User: The target is a cyclic nucleotide-binding domain-containing protein from Bacteroidota: MSAFDVFSSLSLFRQVTHEDLLSLIPRITLDFCTYAPGERIMDEESEPLGLVYLLEGRVLGRHGDSRLYFGPGDLLTFAGLYGRDKRAYIGLEAIEKTRVLVVDAKSLLFLMQQHSAIMATYLGWLSDAADPVRCLHTLSERQHHVDDRP

The starting design is a 76-residue minibinder: MSELTRFDFKEDRTIITILKGGNEIVVILYKSGRLIVYRNGVKSEEAMITAEERAEIIDRQFLNAPFPDKYPSLFN

Predicted structure:
Amino acid sequence: MSAFDVFSSLSLFRQVTHEDLLSLIPRITLDFCTYAPGERIMDEESEPLGLVYLLEGRVLGRHGDSRLYFGPGDLLTFAGLYGRDKRAYIGLEAIEKTRVLVVDAKSLLFLMQQHSAIMATYLGWLSDAADPVRCLHTLSERQHHVDDRP
Amino acid sequence: MSELTRFDFKEDRTIITILKGGNEIVVILYKSGRLIVYRNGVKSEEAMITAEERAEIIDRQFLNAPFPDKYPSLFN
Repeated sequence: MSAFDVFSSLSLFRQVTHEDLLSLIPRITLDFCTYAPGERIMDEESEPLGLVYLLEGRVLGRHGDSRLYFGPGDLLTFAGLYGRDKRAYIGLEAIEKTRVLVVDAKSLLFLMQQHSAIMATYLGWLSDAADPVRCLHTLSERQHHVDDRP
Repeated sequence: MSELTRFDFKEDRTIITILKGGNEIVVILYKSGRLIVYRNGVKSEEAMITAEERAEIIDRQFLNAPFPDKYPSLFN
């Protein structure tokens, strides 16, 4: 699977054709990163890396005594990229060999400016995250280790 | 971070940065056809390439080939 196959399959582009997506590439930065077991991905309360997709592996999120678990296909970070303090409060650590794709905030903004379906998708995620009931359901699901996933 | 492959798509060039095992490779592919490769900050290659060769390098790294053989696990 090519890097473009991975990138174009992301849920952010669910409503975007591959042709349109390919035409949007001229000003973006894409990072494909690998982490060893136990390696720190993002420090607690640091500036977010960008929009981060977990491609392979398992990730532990921490804030204080709270722990959240993430598996392949999950967004590790998406909120807080454009907030006033630009702070991701959750720290992230690879539990096993982990691969992520990062789209930095500048590149994501460019993509949203160029295609309204991308903006609509991202706004939908933010709207859901602002809903306390949806947030509680998401937190409940992520409090189990990846082994519990179907 | 154990490994990084970064694609910077810019108006006049594409920059591919590979960080692995303490080594850095930076490949700069200008639309003009100029190719520059840095290995650990030292220029190791500079050439003029055709638009077809430039497209093949980008396609290999991004569009058509898996990540290079040094990253096989990303594509398995």

Where do they meet?

Reply: The binder's first strand pairs, backbone to backbone, with the target's I28 to T34 stretch. The binder's helix adds F62 and L63, which lie against the target's F4 and nearby hydrophobic residues. All structures and outcomes here are computed predictions, not measurements.

User: What does the binder change R6K do?

Reply: The mutant is a poorer predicted binder than the parent sequence, our running best. Like arginine, lysine lies against the target's T29 and D31 and forms a salt bridge with D31. Charge alone seems insufficient, perhaps because arginine's broad guanidinium group suits the carboxylate better.

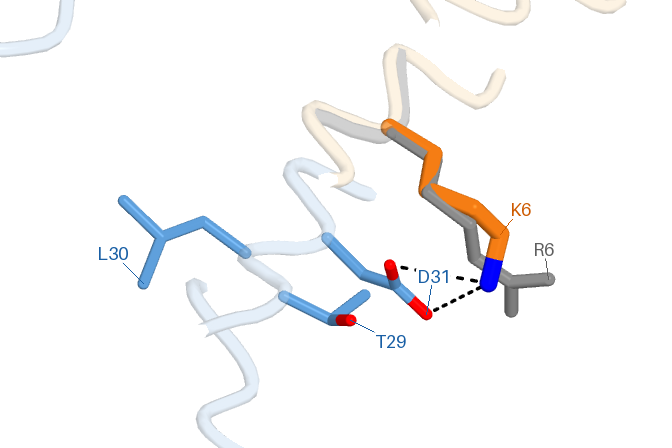
R6K beside the target's T29, L30 and D31, with the old side chain gray, the new one orange and target residues blue. The close-ups each come from a single predicted structure, whose polar contacts are dashed; the discussion ignores those that don't recur across predictions.

User: And R6G?

Reply: Computed binding goes down sharply. Glycine only grazes the target's L30 and D31, the salt bridge disappears and the binder shifts, also losing the bridge from its E11 to the target's R27. Glycine's flexibility may loosen the strand as well.

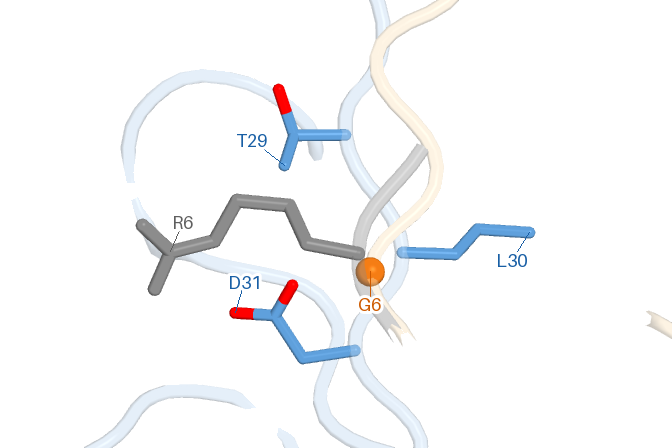
R6G with the target's T29, L30 and D31.

User: What about R6E/L74F?

Reply: It ranks far lower, and the binder cannot be placed reliably. Glutamate would face the target's D31 with a like charge, a plausible cause. The binder's L74, in a loop, has no lasting target contact, but its change could contribute too.

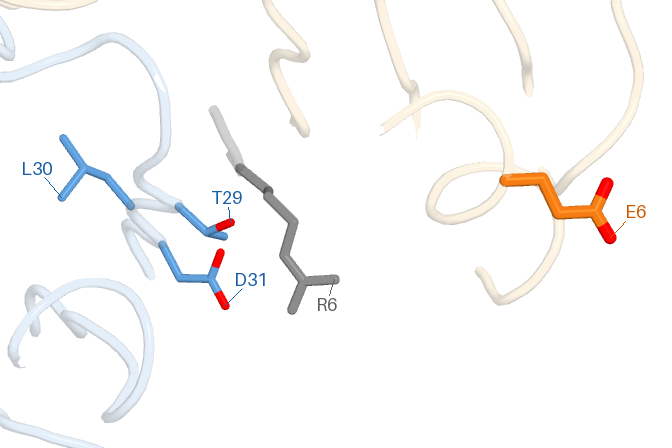
R6E laid onto the parent's pose, with the target's T29, L30 and D31.

User: How does K10D fare?

Reply: It ranks about level, so the parent sequence stays. Both residues hydrogen-bond to the target's P26 backbone to backbone, which probably explains why reversing the charge matters so little.

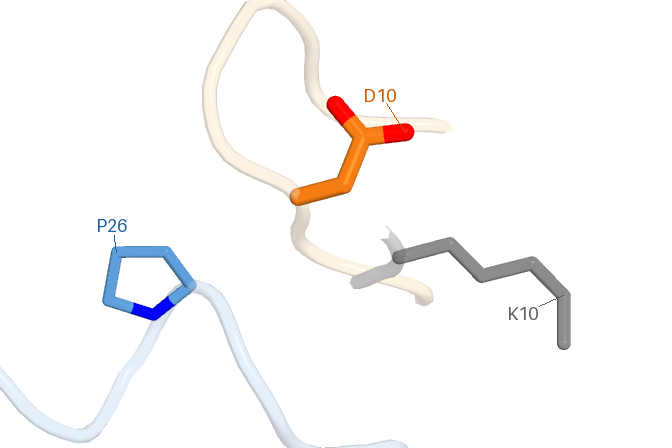
K10D beside the target's P26.

User: And F9P/L74F?

Reply: This is a far poorer predicted binder, with no trustworthy placement. The binder's F9 rests against the target's I25, P26 and I28 and bonds to the I28 backbone. Proline lacks an amide hydrogen and fits strands badly, so it could break the pairing, though L74F again prevents a clean attribution.

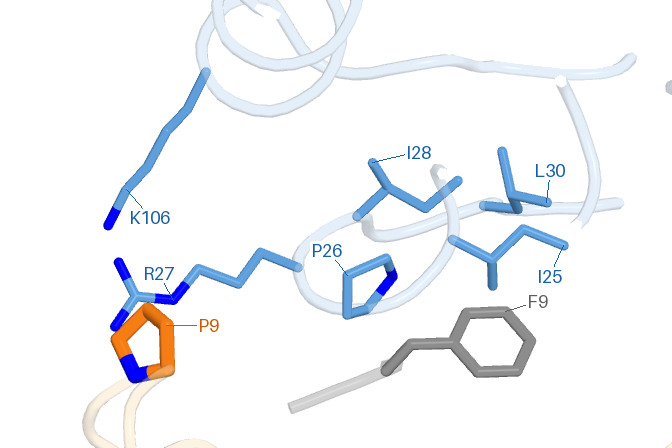
F9P laid onto the parent's pose, with the target's I25 to I28, L30 and K106.

User: What happens with A65E?

Reply: Computed binding goes up, and the mutant becomes the parent sequence. Neither residue at this helix position touches the target consistently in this comparison, so the contacts leave the gain unexplained.

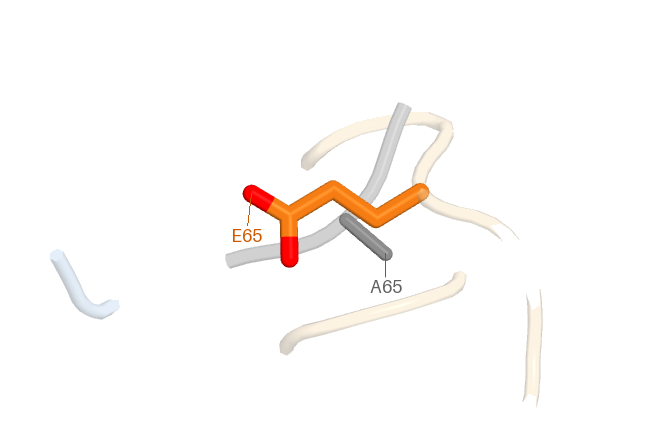
A65E, with the old binder laid onto the new pose and no target residue close enough to draw.

User: What about P66F?

Reply: It is predicted to stabilize the complex and joins A65E in the parent sequence. Proline makes no lasting contact, whereas phenylalanine settles against the target's V6, F32 and L55. Covering this hydrophobic patch likely drives the gain, and removing proline may also help the helix. Neighbors adjust, with the binder's F62 leaving the target's V6.

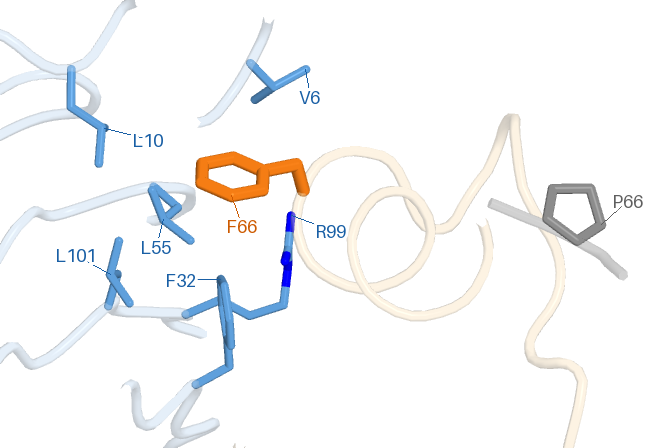
P66F, with the old binder laid onto the new pose, among the target's V6, L10, F32, L55, R99 and L101.

User: And L4I?

Reply: The mutant ranks lower. Leucine leans on the target's D31, while isoleucine meets C33 instead, and the binder's S2 and E3 lose some contact with the target's T34. Branching next to the backbone may fit awkwardly here.

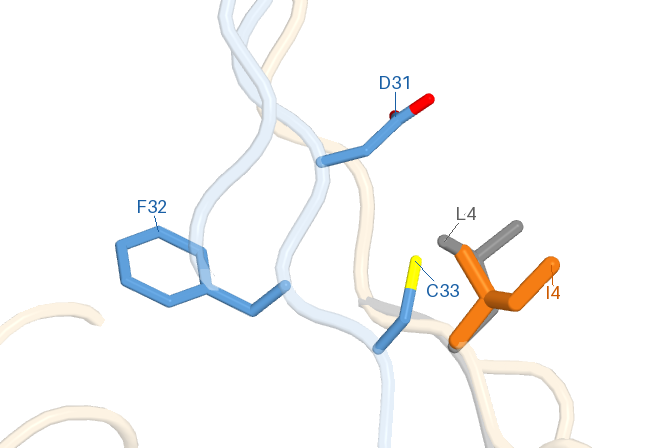
L4I with the target's D31, F32 and C33.

User: How does M1G/F7L compare?

Reply: It is predicted to destabilize the complex. The binder's M1 covers the target's C33 and Y35 and hydrogen-bonds to E39, while glycine merely brushes E39. Leucine at position 7 keeps the backbone bond to the target's L30 and the contact with F32. That points toward M1G, but neither change is isolated.

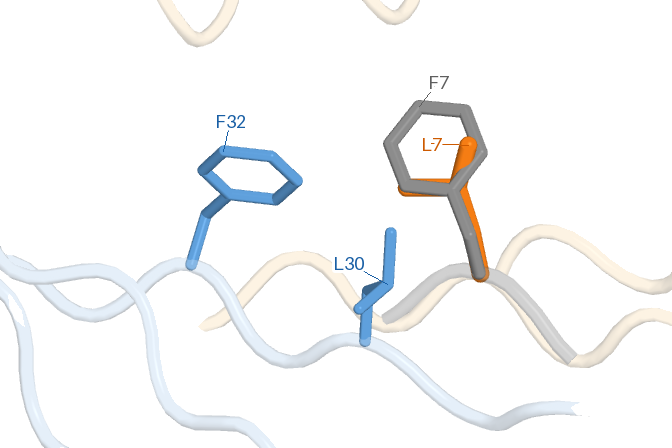
F7L beside the target's L30 and F32.

User: What does D8N do?

Reply: Computed binding is essentially unchanged, and the change is not kept. Aspartate hydrogen-bonds to the target's T29, while asparagine only skims I28 and T29, so that bond seems to add little.

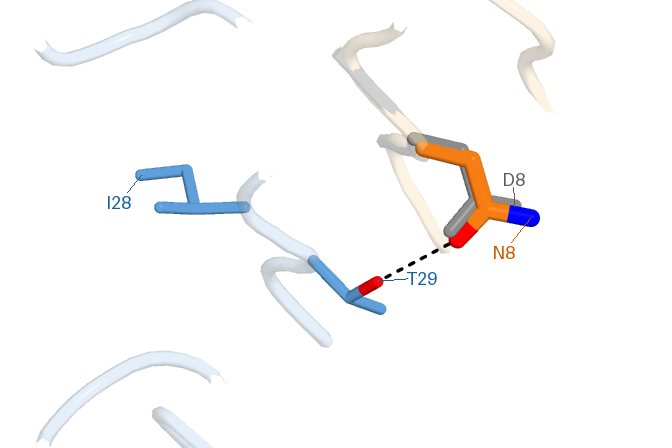
D8N with the target's I28 and T29.

User: And D59T?

Reply: The mutant is a poorer predicted binder. From the binder's helix, D59 touches the target's S2 and hydrogen-bonds to the A3 backbone, possibly capping the start of the target's helix. Threonine hardly reaches A3, and the binder's F62 and L63 lose contacts there too, suggesting that aspartate holds this region in place.

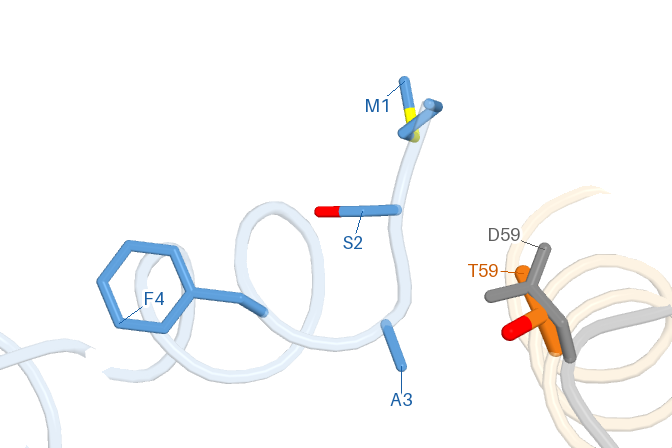
D59T beside the target's M1, S2, A3 and F4.

User: What about K10Y?

Reply: It ranks alongside the parent sequence, which stays. Lysine now only grazes the target's P26, and tyrosine makes a backbone hydrogen bond to it. As with aspartate, side-chain identity appears unimportant here.

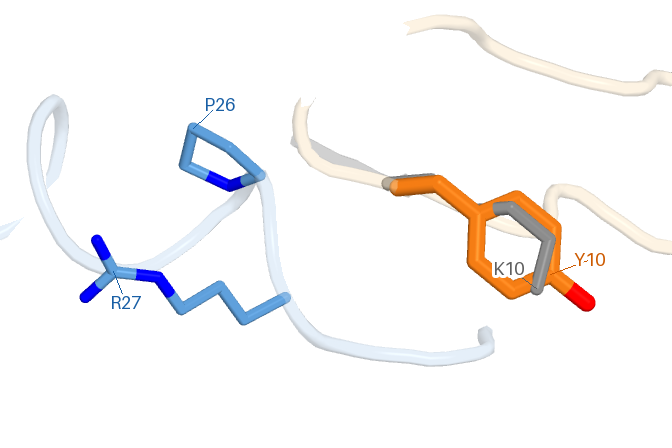
K10Y with the target's P26 and R27.

User: How about M1P/E11D?

Reply: Computed binding holds steady, and neither change carries forward. Proline keeps the contact with the target's C33 and Y35 but loses the bond to E39. The binder's E11 now just brushes the target's P26, whereas aspartate forms a salt bridge with R27. Both effects may be small, or they may cancel.

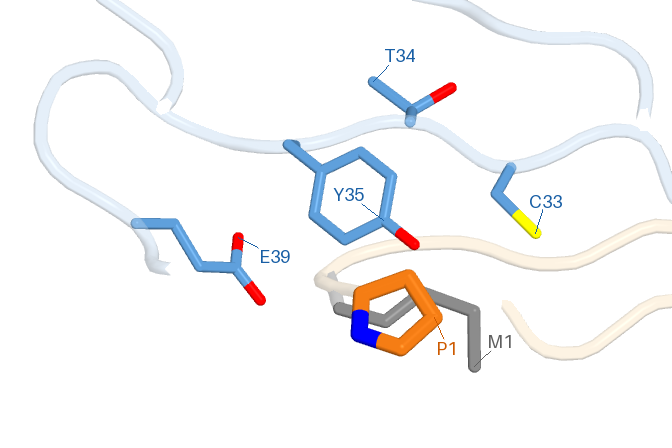
M1P with the target's C33, T34, Y35 and E39.

User: And T5Y?

Reply: It is predicted to destabilize the complex strongly. Both residues bond to the backbone of the target's F32, so the contacts do not explain the drop. The bulky ring may crowd its surroundings in the binder.

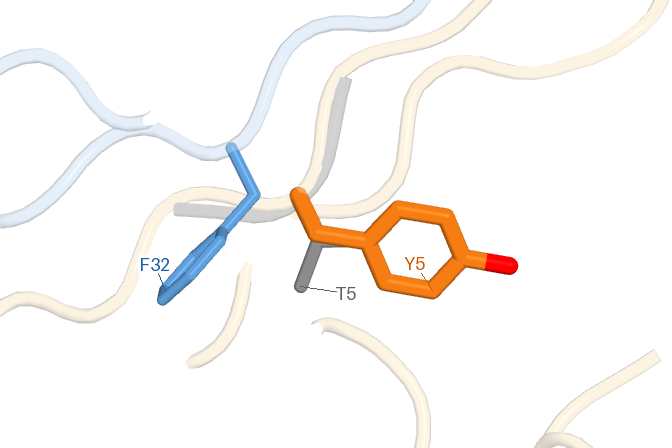
T5Y beside the target's F32.

User: What happens with L4M?

Reply: The mutant is a comparable predicted binder and is not adopted. Methionine trades leucine's contact with the target's D31 for light touches along D31 to C33. The binder's S2 and E3 lose the same contacts with the target's T34 as in L4I, so those losses alone probably do not explain isoleucine's result.

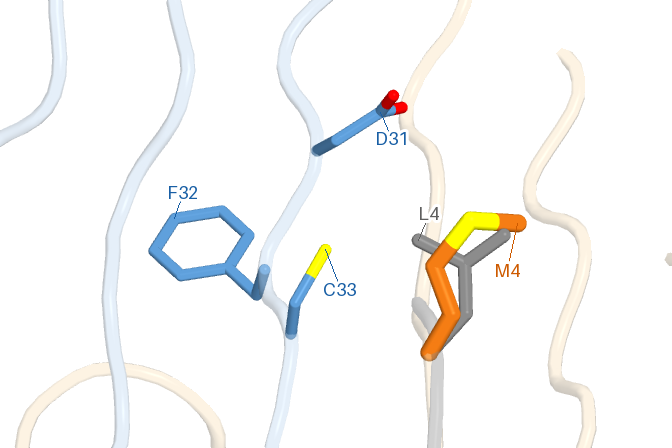
L4M with the target's D31, F32 and C33.

User: And E65M?

Reply: It ranks about the same, so E65 stays. In the current parent sequence, the binder's E65 lies against the target's F32 and makes a backbone hydrogen bond with R99. Methionine does both, suggesting that negative charge is unnecessary.

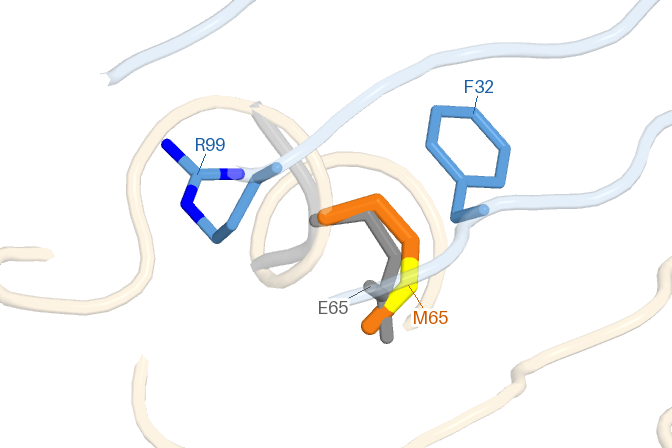
E65M with the target's F32 and R99.

User: What about M1Y/P68Q?

Reply: Computed binding goes down steeply. Tyrosine keeps the target's Y35 and E39 but loses C33, and glutamine gives up the contact that the binder's loop residue P68 makes with the target's R99. The binder's D59 and F62 also lose contacts with the target's A3. Either change, or both, could be responsible.

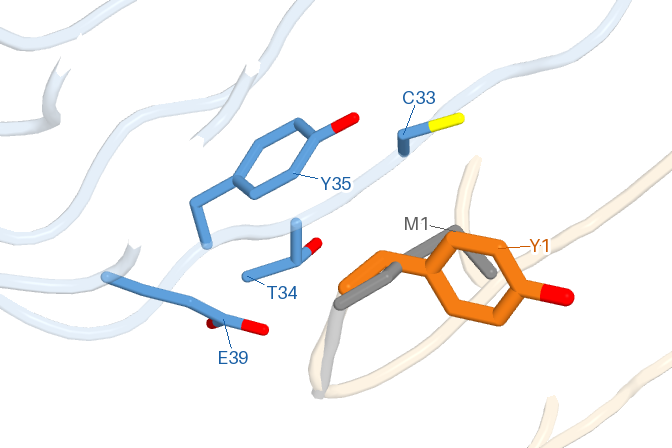
M1Y beside the target's C33, T34, Y35 and E39.

User: How does F9N/E65R fare?

Reply: It is a better predicted binder and becomes the parent sequence. The binder's F9 now rests against the target's I25, I28 and L30. Asparagine instead hydrogen-bonds to the I25 and I28 backbone and lies along P26 and R27, its amide plausibly suiting this loop's exposed backbone. Arginine keeps glutamate's contacts with the target's F32 and R99, despite sharing R99's charge. The binder's F62, F66 and Y71 also gain contacts with the target's I25, L101 and M1, respectively. Neither change can take sole credit.

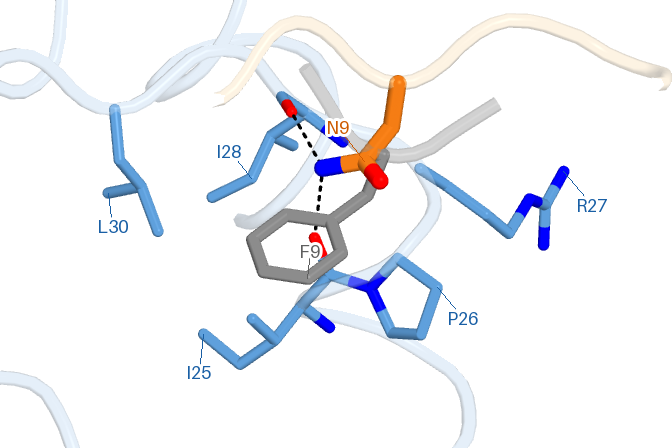
F9N with the target's I25, P26, R27, I28 and L30.

User: Which design is best overall?

Reply: That mutant, carrying F9N/A65R/P66F relative to the start, ranks far higher than the starting design and has a confidently predicted interface.

Its sequence is: MSELTRFDNKEDRTIITILKGGNEIVVILYKSGRLIVYRNGVKSEEAMITAEERAEIIDRQFLNRFFPDKYPSLFN

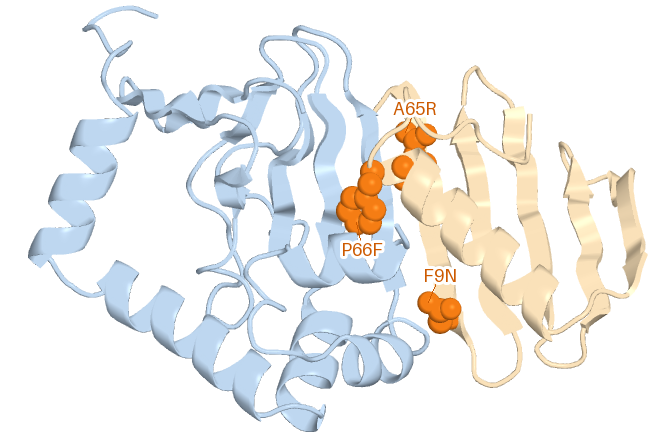
The final complex, with the target pale blue, the binder pale orange and side chains that differ from the start as orange spheres.

User: What does this target want from a binder?

Reply: The predictions favor a strand paired along the target's I28 to T34, with arginine at binder position 6 facing the target's D31, threonine at 5, and leucine or methionine at 4. Methionine at 1 covers the target's C33 and Y35. Asparagine at 9 appears to suit the target's I25 to I28 backbone, though it is seen only alongside R65.

On the binder's helix, they favor aspartate at 59 to hold the target's A3 backbone and phenylalanine at 66 against the target's V6, F32, L55 and L101, with the binder's F62 covering the adjoining hydrophobic surface. Binder position 65 accepts long side chains of varied charge, and positions 8 and 10 tolerate the changes tried.

They disfavor lysine or glycine at binder position 6, isoleucine at 4, tyrosine at 5 and threonine at 59. Glutamate at 6, proline at 9, glycine or tyrosine at 1, leucine at 7, glutamine at 68 and phenylalanine at 74 also warrant caution, though each appears only in lower-ranking pairs.